Redesigning a nanobody against gas vesicle protein F: a residue-by-residue review

The surface covered by this binder is a shallow, mixed patch on gas vesicle protein F from Cyanobacteriota. Greasy side chains from loops and a helix lie beside exposed strand and loop backbone, with several positively charged residues around them. Gas vesicles are the protein-shelled, gas-filled compartments that give some aquatic microbes their buoyancy. The binder is a nanobody, a single antibody domain that makes contact mainly through three loops, CDR1, CDR2 and CDR3. Structures and binding effects alike were computed; the effects are plausible, but they remain predictions that no experiment has tested. Residues are numbered sequentially along each chain shown.

The target sequence, which may be one domain of the protein: MSSGLYLYGIFPDPIPETVTLQGLDSQLVYSQIIDGFTFLYSEAKQEKYLASRRNLISHEKVLEQAMHAGFRTLLPLRFGLVVKNWETVVTQLLQPYKAQLRELFQKLAGRREVSVKIFWDSKAELQAMMDSHQDLKQKRDQMEGKALSMEEVIHIGQLIESNLLSRKESIIQVFFDELKPLADEVIESDPMTEDMIYNAAFLIPWENESIFSQQVESIDHKFDERLRIRYNNFTAPYTFAQIS

The starting nanobody, the first incumbent: QVQLVESGGGSVQAGGSLRLSCAASGYIFSTLFMGWFRQAPGKEREGVAALLTSSGSPYYADSVKGRFTVSLDNAKNTVYLQMNSLKPEDTALYYCAALPHPDYEAFSAEYYDYWGQGTQVTVSA

Predicted structure:
């Protein structure tokens, strides 16, 4: 029995019934238009859905298929959002945010979100840096087996940290300089894992993706493919579809 | 922009309790998980707890299961981490994070795009 409405996304344009979409639990996905906004939904079979790989893929696939069908401007809704009825949708999701939704869809029209996450092996990069910097290697070798002052230990550590940061900044700068000109907006997030050195989302004109993709590949070759790059070139705009 | 602000860190004796808070601002319709991570000096950042924002369903790392509880206050857009029976090994900088994409890896930090500044938790023997 239905537990309410499972919502996938909000669109500024009507989506024709000839666009056939299948969602979680192999259910049909319907559209509902309210005050000029289109909601994609299914009848919910559960109040709460497990964030299994199958269910997450089913949710994402609905949005991807709508985008492939030409409905590229959207606010993706989070996985597992079940709302009791359309009255609740109107009062909680639409009415409080109507002006912001229109402003958002104006920003997103004709654009797409792509994301770039760059990783390196921090231990291997540190070792390669030590091997290639003769003066640091000499200082380490001179100090092995010796009683070191606190000042000497701090100095060596600062040199190592400084060189590693400089190498990271050099890599990041190349990506930023080459990719930023292709984008209308960039949101950079602090890399919060040991091996992540860059995390950014780019809002680009739809037609720029092929050039953007080529630039990412070109830059990767400049670093002898020592980097692991996660490039997501086709996704709903989870980063840029934010309402303030 | 989603913004996350942690609070509630501090020093406590082993066996004690602390409650961390993470206030979220911004429009969070797209956020899949809110998670807590921690990083001790010289160690890798590790996932501690995560909460599926749509249902409130919690997930825990084995090292904290039974001792820590994650919860969400929808009215305040605030995620809590209740930490009980604290051990010196729990000493770390604790981060709140948000995962907006439908990626499956709730404890993999590489999927989280929004992070707080962190709050220090120190557990003395």
């Amino acid at each position: 029995m239905s537990s309410g409405l499972y919502l996938y996304g909000i669109f500024p344009d009507p989506i024709p019934e000839t666009v056939t979409l299948q969602g979680l639990d192999s259910q049909l996905v319907y559209s509902q238009i309210i005050d000029g906004f289109t909601f994609l939904y299914s009848e919910a079979k559960q109040e709460k859905y497990l964030a299994s790989r199958r269910n997450l893929i089913s949710h994402e696939k609905v949005l991807e298929q709508a985008m492939h069908a030409g409905f590229r401007t959207l606010l993706p809704l989070r996985f597992g959002l079940v709302v009791k009825n359309w009255e609740t949708v109107v009062t909680q999701l639409l009415q409080p945010y109507k002006a912001q939704l229109r402003e958002l869809f104006q920003k997103l029209a004709g654009r797409r979100e792509v994301s770039v996450k760059i990783f390196w092996d921090s231990k291997a990069e540190l070792q390669a840096m030590m091997d290639s910097h003769q003066d640091l290697k000499q200082k380490r070798d001179q100090m092995e087996g010796k009683a070191l002052s606190m000042e000497e230990v701090i100095h060596i550590g600062q040199l190592i940290e400084s060189n590693l940061l400089s190498r990271k900044e050099s890599i990041i700068q190349v990506f930023f300089d080459e990719l930023k000109p292709l984008a209308d907006e960039v949101i950079e997030s602090d890399p919060m894992t040991e091996d992540m050195i860059y995390n950014a989302a780019f809002l680009i004109p739809w037609e720029n993706e092929s050039i953007f993709s080529q630039q990412v590949e070109s830059i990767d070759h400049k670093f002898d493919e020592r980097l692991r790059i996660r490039y997501n070139n086709f996704t709903a705009p989870y980063t840029f579809a934010q309402i303030s | 922009q989603v913004q996350l602000v942690e609070s509630g860190g501090g020093s406590v004796q082993a066996g004690g309790s602390l409650r961390l808070s993470c206030a979220a601002s911004g429009y969070i319709f797209s956020t899949l998980f809110m998670g807590w991570f921690r990083q001790a000096p010289g160690k890798e950042r590790e996932g501690v707890a995560a909460l599926l924002t749509s249902s409130g369903s919690p997930y825990y790392a084995d090292s904290v299961k039974g001792r820590f509880t994650v919860s969400l206050d929808n009215a305040k857009n605030t995620v809590y981490l209740q930490m009980n029976s604290l051990k010196p090994e729990d000493t770390a900088l604790y981060y709140c994070a948000a995962l907006p994409h439908p990626d499956y890896e709730a404890f993999s930090a590489e999927y989280y795009d929004y992070w707080g500044q962190g709050t220090q938790v120190t557990v003395s023997a």

In the starting model, CDR1 of the binder lay along a greasy strip of the target. Binder Y27 and F29 covered target L75, L77, L93 and Y97, while binder L32 sat against target L56 and F79. In CDR2, the side chain of binder S54 hydrogen-bonded to the backbone of target F79. CDR3 supplied charge: binder E110 formed a salt bridge with target R230, and binder D113 formed one with target K117. Framework residues R45, Y95 and W115 rested on target M192.

The first candidate combined I28V in CDR1 with Y104R in CDR3. I28 made only slight contact with target R78, while Y104 lay against target L56. The pair was expected to leave affinity about unchanged, so the incumbent stayed. The new side chains could not be placed reliably, so the contacts do not explain the result. I28V is a small trim of one greasy side chain to another, and arginine, like tyrosine, is long and has a polar end.

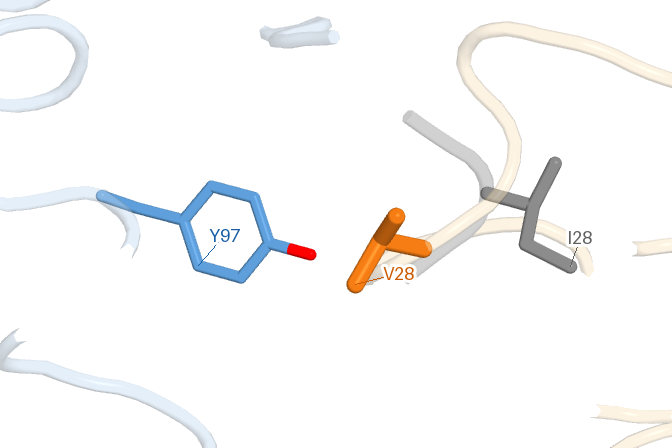
Close-up of I28V, with the old side chain gray, the new one orange and target residue Y97 blue. In every panel, a dashed line is a polar contact in that particular model; the text counts only contacts that most of the models share.

The next candidate carried S30N in CDR1 and E110D in CDR3. The S30 side chain hydrogen-bonded to the backbone of target P76, and E110 paired with R230 while resting on F119. This pair was expected to enhance affinity and became the incumbent. The N30 side chain now hydrogen-bonded to the backbone of target Y238 and A241. D110 gave up the modelled salt bridge but gained a hydrogen bond to T193, and its backbone kept the one to K117. Asparagine's larger amide probably reached backbone that serine could not, though the two mutations were never separated.

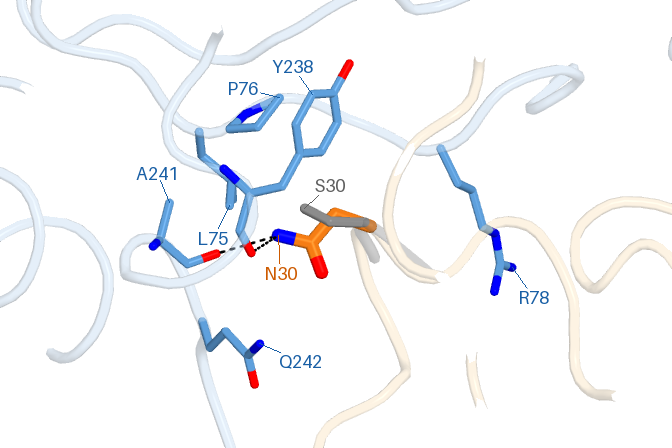
Close-up of S30N with target residues L75, P76, R78, Y238, A241 and Q242.

Y104L and A109P, both in CDR3, were then made on that incumbent. Y104 now had only a light contact with target N232, and A109 a light one with T193. The pair was expected to reduce affinity greatly, and the incumbent stayed. No dependable new contacts could be read from the model. Leucine loses tyrosine's polar hydroxyl and proline stiffens the loop; either might have contributed.

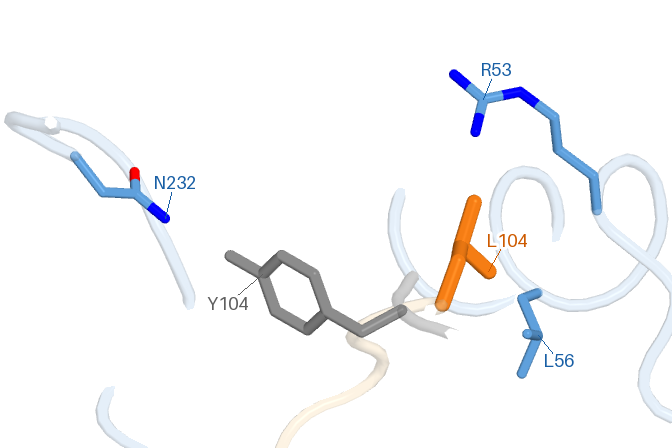
Close-up of Y104L with target residues R53, L56 and N232.

Another candidate joined T31V in CDR1 to T53M in CDR2. Both threonines sat at the edge of target R78, touching it only lightly. The pair was expected to reduce affinity and was set aside. V31 stayed about where T31 had been, while M53 lay more fully against R78. Elsewhere, S54 lost its packing on R78, and D113 lost a hydrogen bond to N199. One inference is that bulky, uncharged methionine disturbed its neighbors around the arginine without offering it a polar partner.

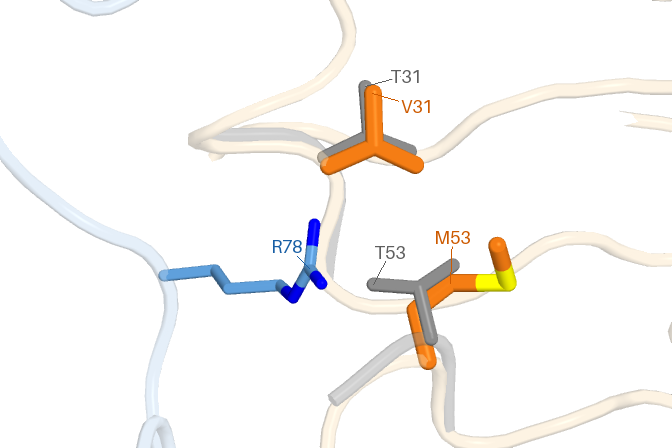
Close-up of T53M and T31V with target residue R78.

N30I and D110E altered the two positions that had changed in the incumbent. N30 was hydrogen-bonding to the backbone of Y238 and A241, and D110 was holding K117, F119 and T193. The candidate was expected to reduce affinity greatly, so N30 and D110 were kept. The new contacts were too uncertain to interpret. Isoleucine cannot make side-chain hydrogen bonds, which fits the loss, while glutamate keeps the charge but is longer; their shares cannot be divided.

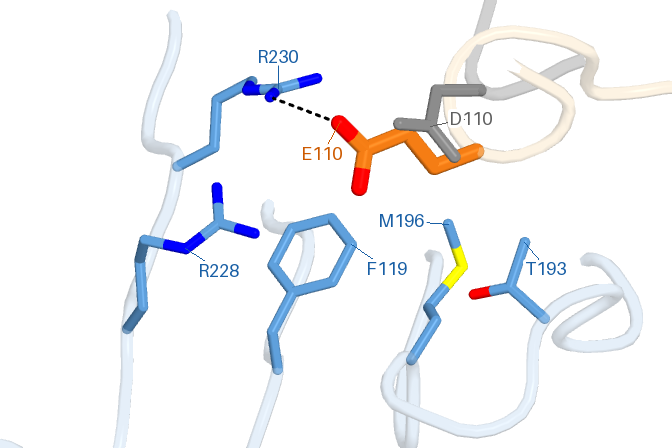
Close-up of D110E with target residues F119, T193, M196, R228 and R230.

T31Q in CDR1 came together with Y114F near the end of CDR3. T31 only grazed R78, whereas the Y114 side chain hydrogen-bonded to target Q242. The combination was expected to reduce affinity, leaving the incumbent in place. The modelled interface was again unreliable in detail. Phenylalanine keeps the ring but lacks the hydroxyl, so losing the bond to Q242 is a reasonable suspicion, with T31Q as a possible partner in the loss.

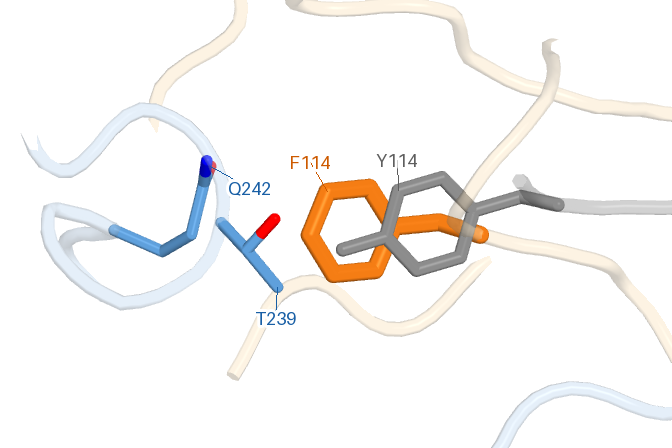
Close-up of Y114F with target residues T239 and Q242.

S54G in CDR2 was paired with Y104M in CDR3. The S54 side chain hydrogen-bonded to the backbone of F79 and lay against R78 and G80; Y104 still touched N232 only lightly. The pair was expected to reduce affinity greatly and was not adopted. Replacement contacts could not be assigned. Glycine has no side chain with which to keep the bond to F79, the likeliest cause, although methionine also removed tyrosine's polar group.

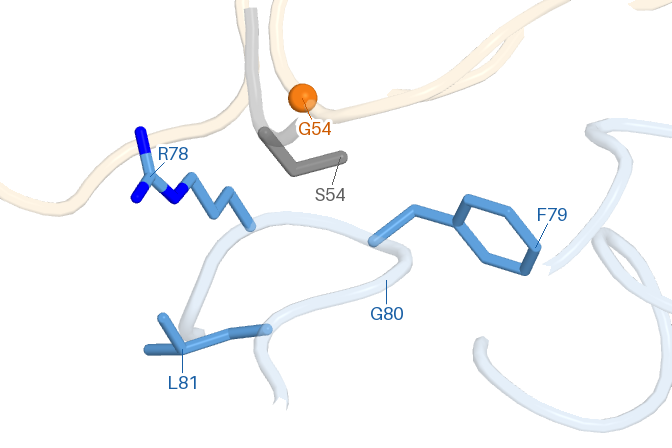
Close-up of S54G with target residues R78, F79, G80 and L81.

The following candidate changed L32F in CDR1 and P100R in CDR3. L32 sat on target L56 and F79, and P100 brushed Y238. It was expected to reduce affinity greatly, and the incumbent held. The model gave no trustworthy view of either new residue. Phenylalanine may have been too large for leucine's place, and arginine brought a long, charged chain to a spot proline had barely filled.

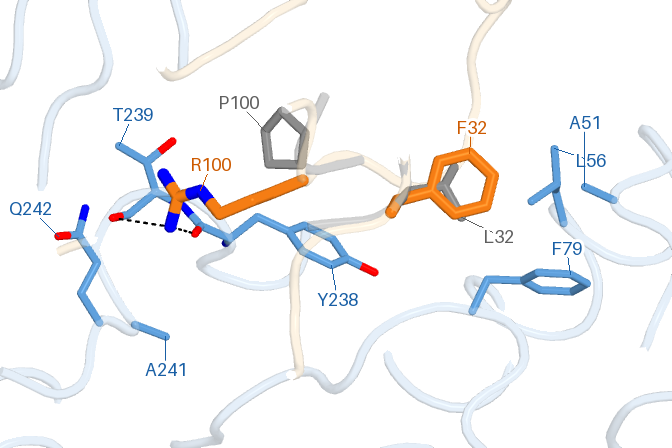
Close-up of L32F and P100R with target residues A51, L56, F79, Y238, T239, A241 and Q242.

L32F was tried again on the same incumbent, now with P100G. The old contacts were therefore the same: L32 on L56 and F79, P100 lightly on Y238. This version was expected to reduce affinity, though less severely than its predecessor, and it too was dropped. The new contacts were again unclear. Because only position 100 differed between the two, arginine there was predicted to be worse than glycine, perhaps because its charge or length was unwelcome.

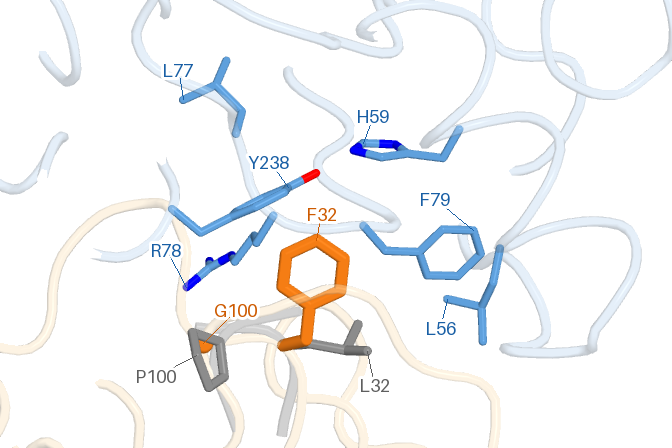
Close-up of L32F and P100G with target residues L56, H59, L77, R78, F79 and Y238.

Y111R and Y114F were tested together in CDR3. Y111 lay against target R230, and Y114 held its hydrogen bond to Q242. The candidate was expected to reduce affinity greatly, so both tyrosines remained. No firm contacts replaced the old ones. Arginine at 111 would place positive charge near positive R230, a plausible source of repulsion, with the missing hydroxyl at 114 perhaps adding to it.

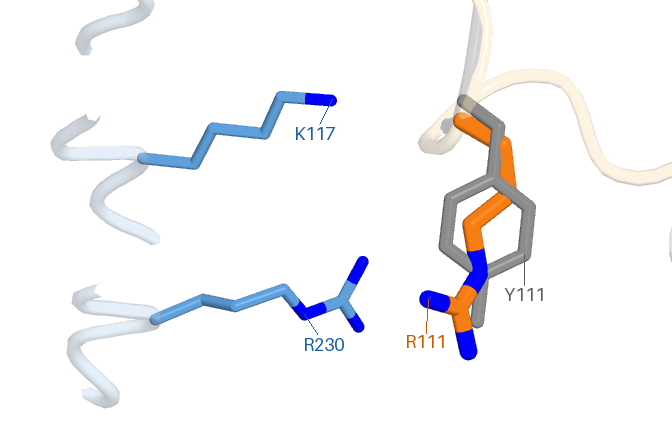
Close-up of Y111R with target residues K117 and R230.

T31V then returned, this time with P100L. T31 still made slight contact with R78, and P100 with Y238. The pair was expected to enhance affinity greatly and became the incumbent. V31 changed little in its own contacts, while L100 now packed against Y238. Several hydrogen bonds in CDR1 shifted as well, some gained and some lost. Leucine's larger greasy side chain beside an aromatic ring is the simplest explanation, but T31V was never tested alone.

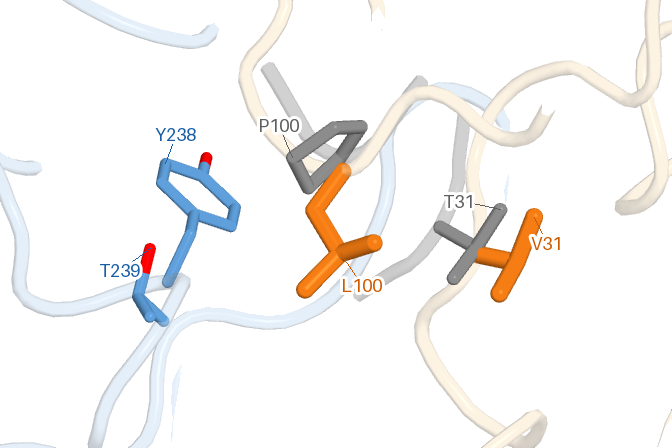
Close-up of P100L and T31V with target residues Y238 and T239.

On this new incumbent, L32N in CDR1 was combined with D103S in CDR3. L32 was packed on F79, and D103 lightly touched L56. The pair was expected to enhance affinity, and it was carried forward. The N32 side chain hydrogen-bonded to the backbone of F79 and lay against R78, while S103 still only skimmed L56. Around them, the backbone of T53 gained a hydrogen bond to R78. Polar asparagine appears to suit exposed backbone here, although D103S also removed a negative charge.

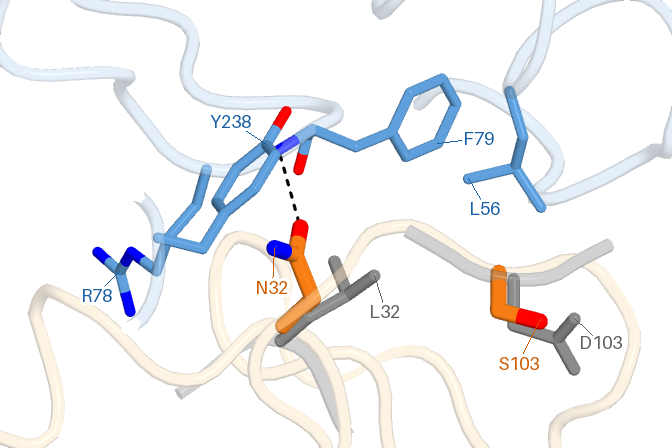
Close-up of L32N and D103S with target residues L56, R78, F79 and Y238.

Y104L and A109P were revisited in the changed setting. Y104 now packed on target R53, and A109 touched T193 lightly. The pair was expected to reduce affinity, and the incumbent was retained. L104 still reached R53 and added L56, and P109 rested on M192 and T193, so the local contacts alone do not explain the loss. Farther away, F33 left A51 and T53 lost its hydrogen bonds to R78, which may matter more.

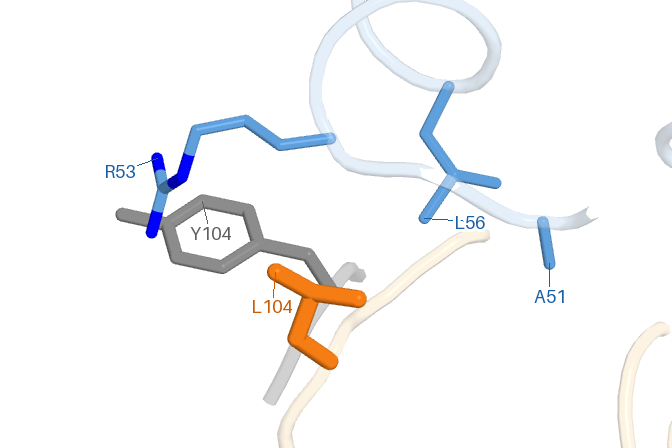
Close-up of Y104L with target residues A51, R53 and L56.

Y104L was also combined with D113N in CDR3. Y104 packed on R53, and the backbone of D113 hydrogen-bonded to target S189. This candidate was expected to reduce affinity, and the incumbent stayed. L104 again covered R53 and L56, but N113 lost the bond to S189 and merely touched T239. F33 once more left A51, and R45 lost its bond to the backbone of M192. Removing the negative charge at 113 may have hurt near K117, but Y104L clouds that reading.

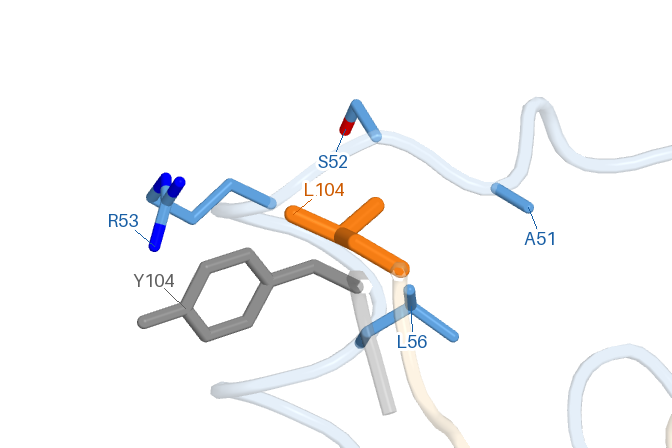
Close-up of Y104L with target residues A51, S52, R53 and L56.

The overall best design therefore carried S30N, T31V, L32N, P100L, D103S and E110D, and was expected to enhance affinity greatly over the starting nanobody: QVQLVESGGGSVQAGGSLRLSCAASGYIFNVNFMGWFRQAPGKEREGVAALLTSSGSPYYADSVKGRFTVSLDNAKNTVYLQMNSLKPEDTALYYCAALLHPSYEAFSADYYDYWGQGTQVTVSA

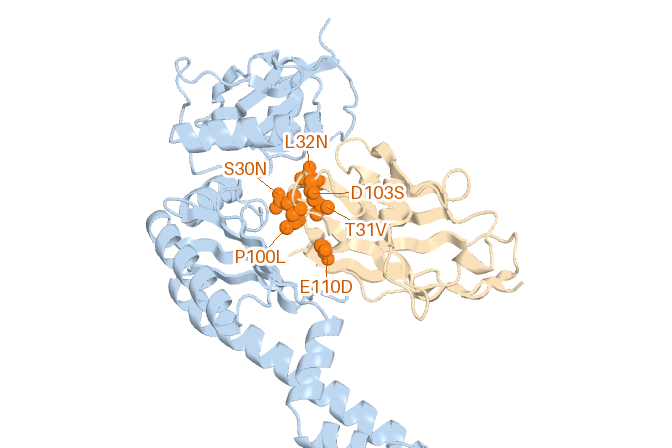
The whole final complex, with the target pale blue, the binder pale orange and the side chains that differ from the start shown as orange spheres.

What this target wants from a binder, as far as the predictions show, is greasy cover flanked by well-placed polar groups. In CDR1, they favor keeping Y27 and F29 over the strip around L75, L77, L93 and I243, though neither was mutated. Positions 30 and 32 favor asparagine, whose side chain can hydrogen-bond to exposed target backbone at A241 and F79. Isoleucine at 30 and phenylalanine at 32 appeared only in losing pairs. In CDR2, S54 is best kept for its bond to the F79 backbone, and methionine at 53 looks unpromising.

In CDR3, position 100 favors a medium-sized greasy side chain against Y238 and T239; leucine came with the large gain, whereas arginine looked worse than glycine. Position 110 favors a short acid: in the final model, D110 reached T193 and also paired with R230. Y111 is better not exchanged for arginine beside that same positive residue, and Y114 should probably keep its hydroxyl. At 104, tyrosine is the safer choice, since leucine and methionine came only with losses, while arginine was roughly neutral in its pair. D113 also merits keeping, with less certainty. Most of these lessons come from paired mutations, so single changes at 30, 32, 100 and 110 would be the most useful next checks.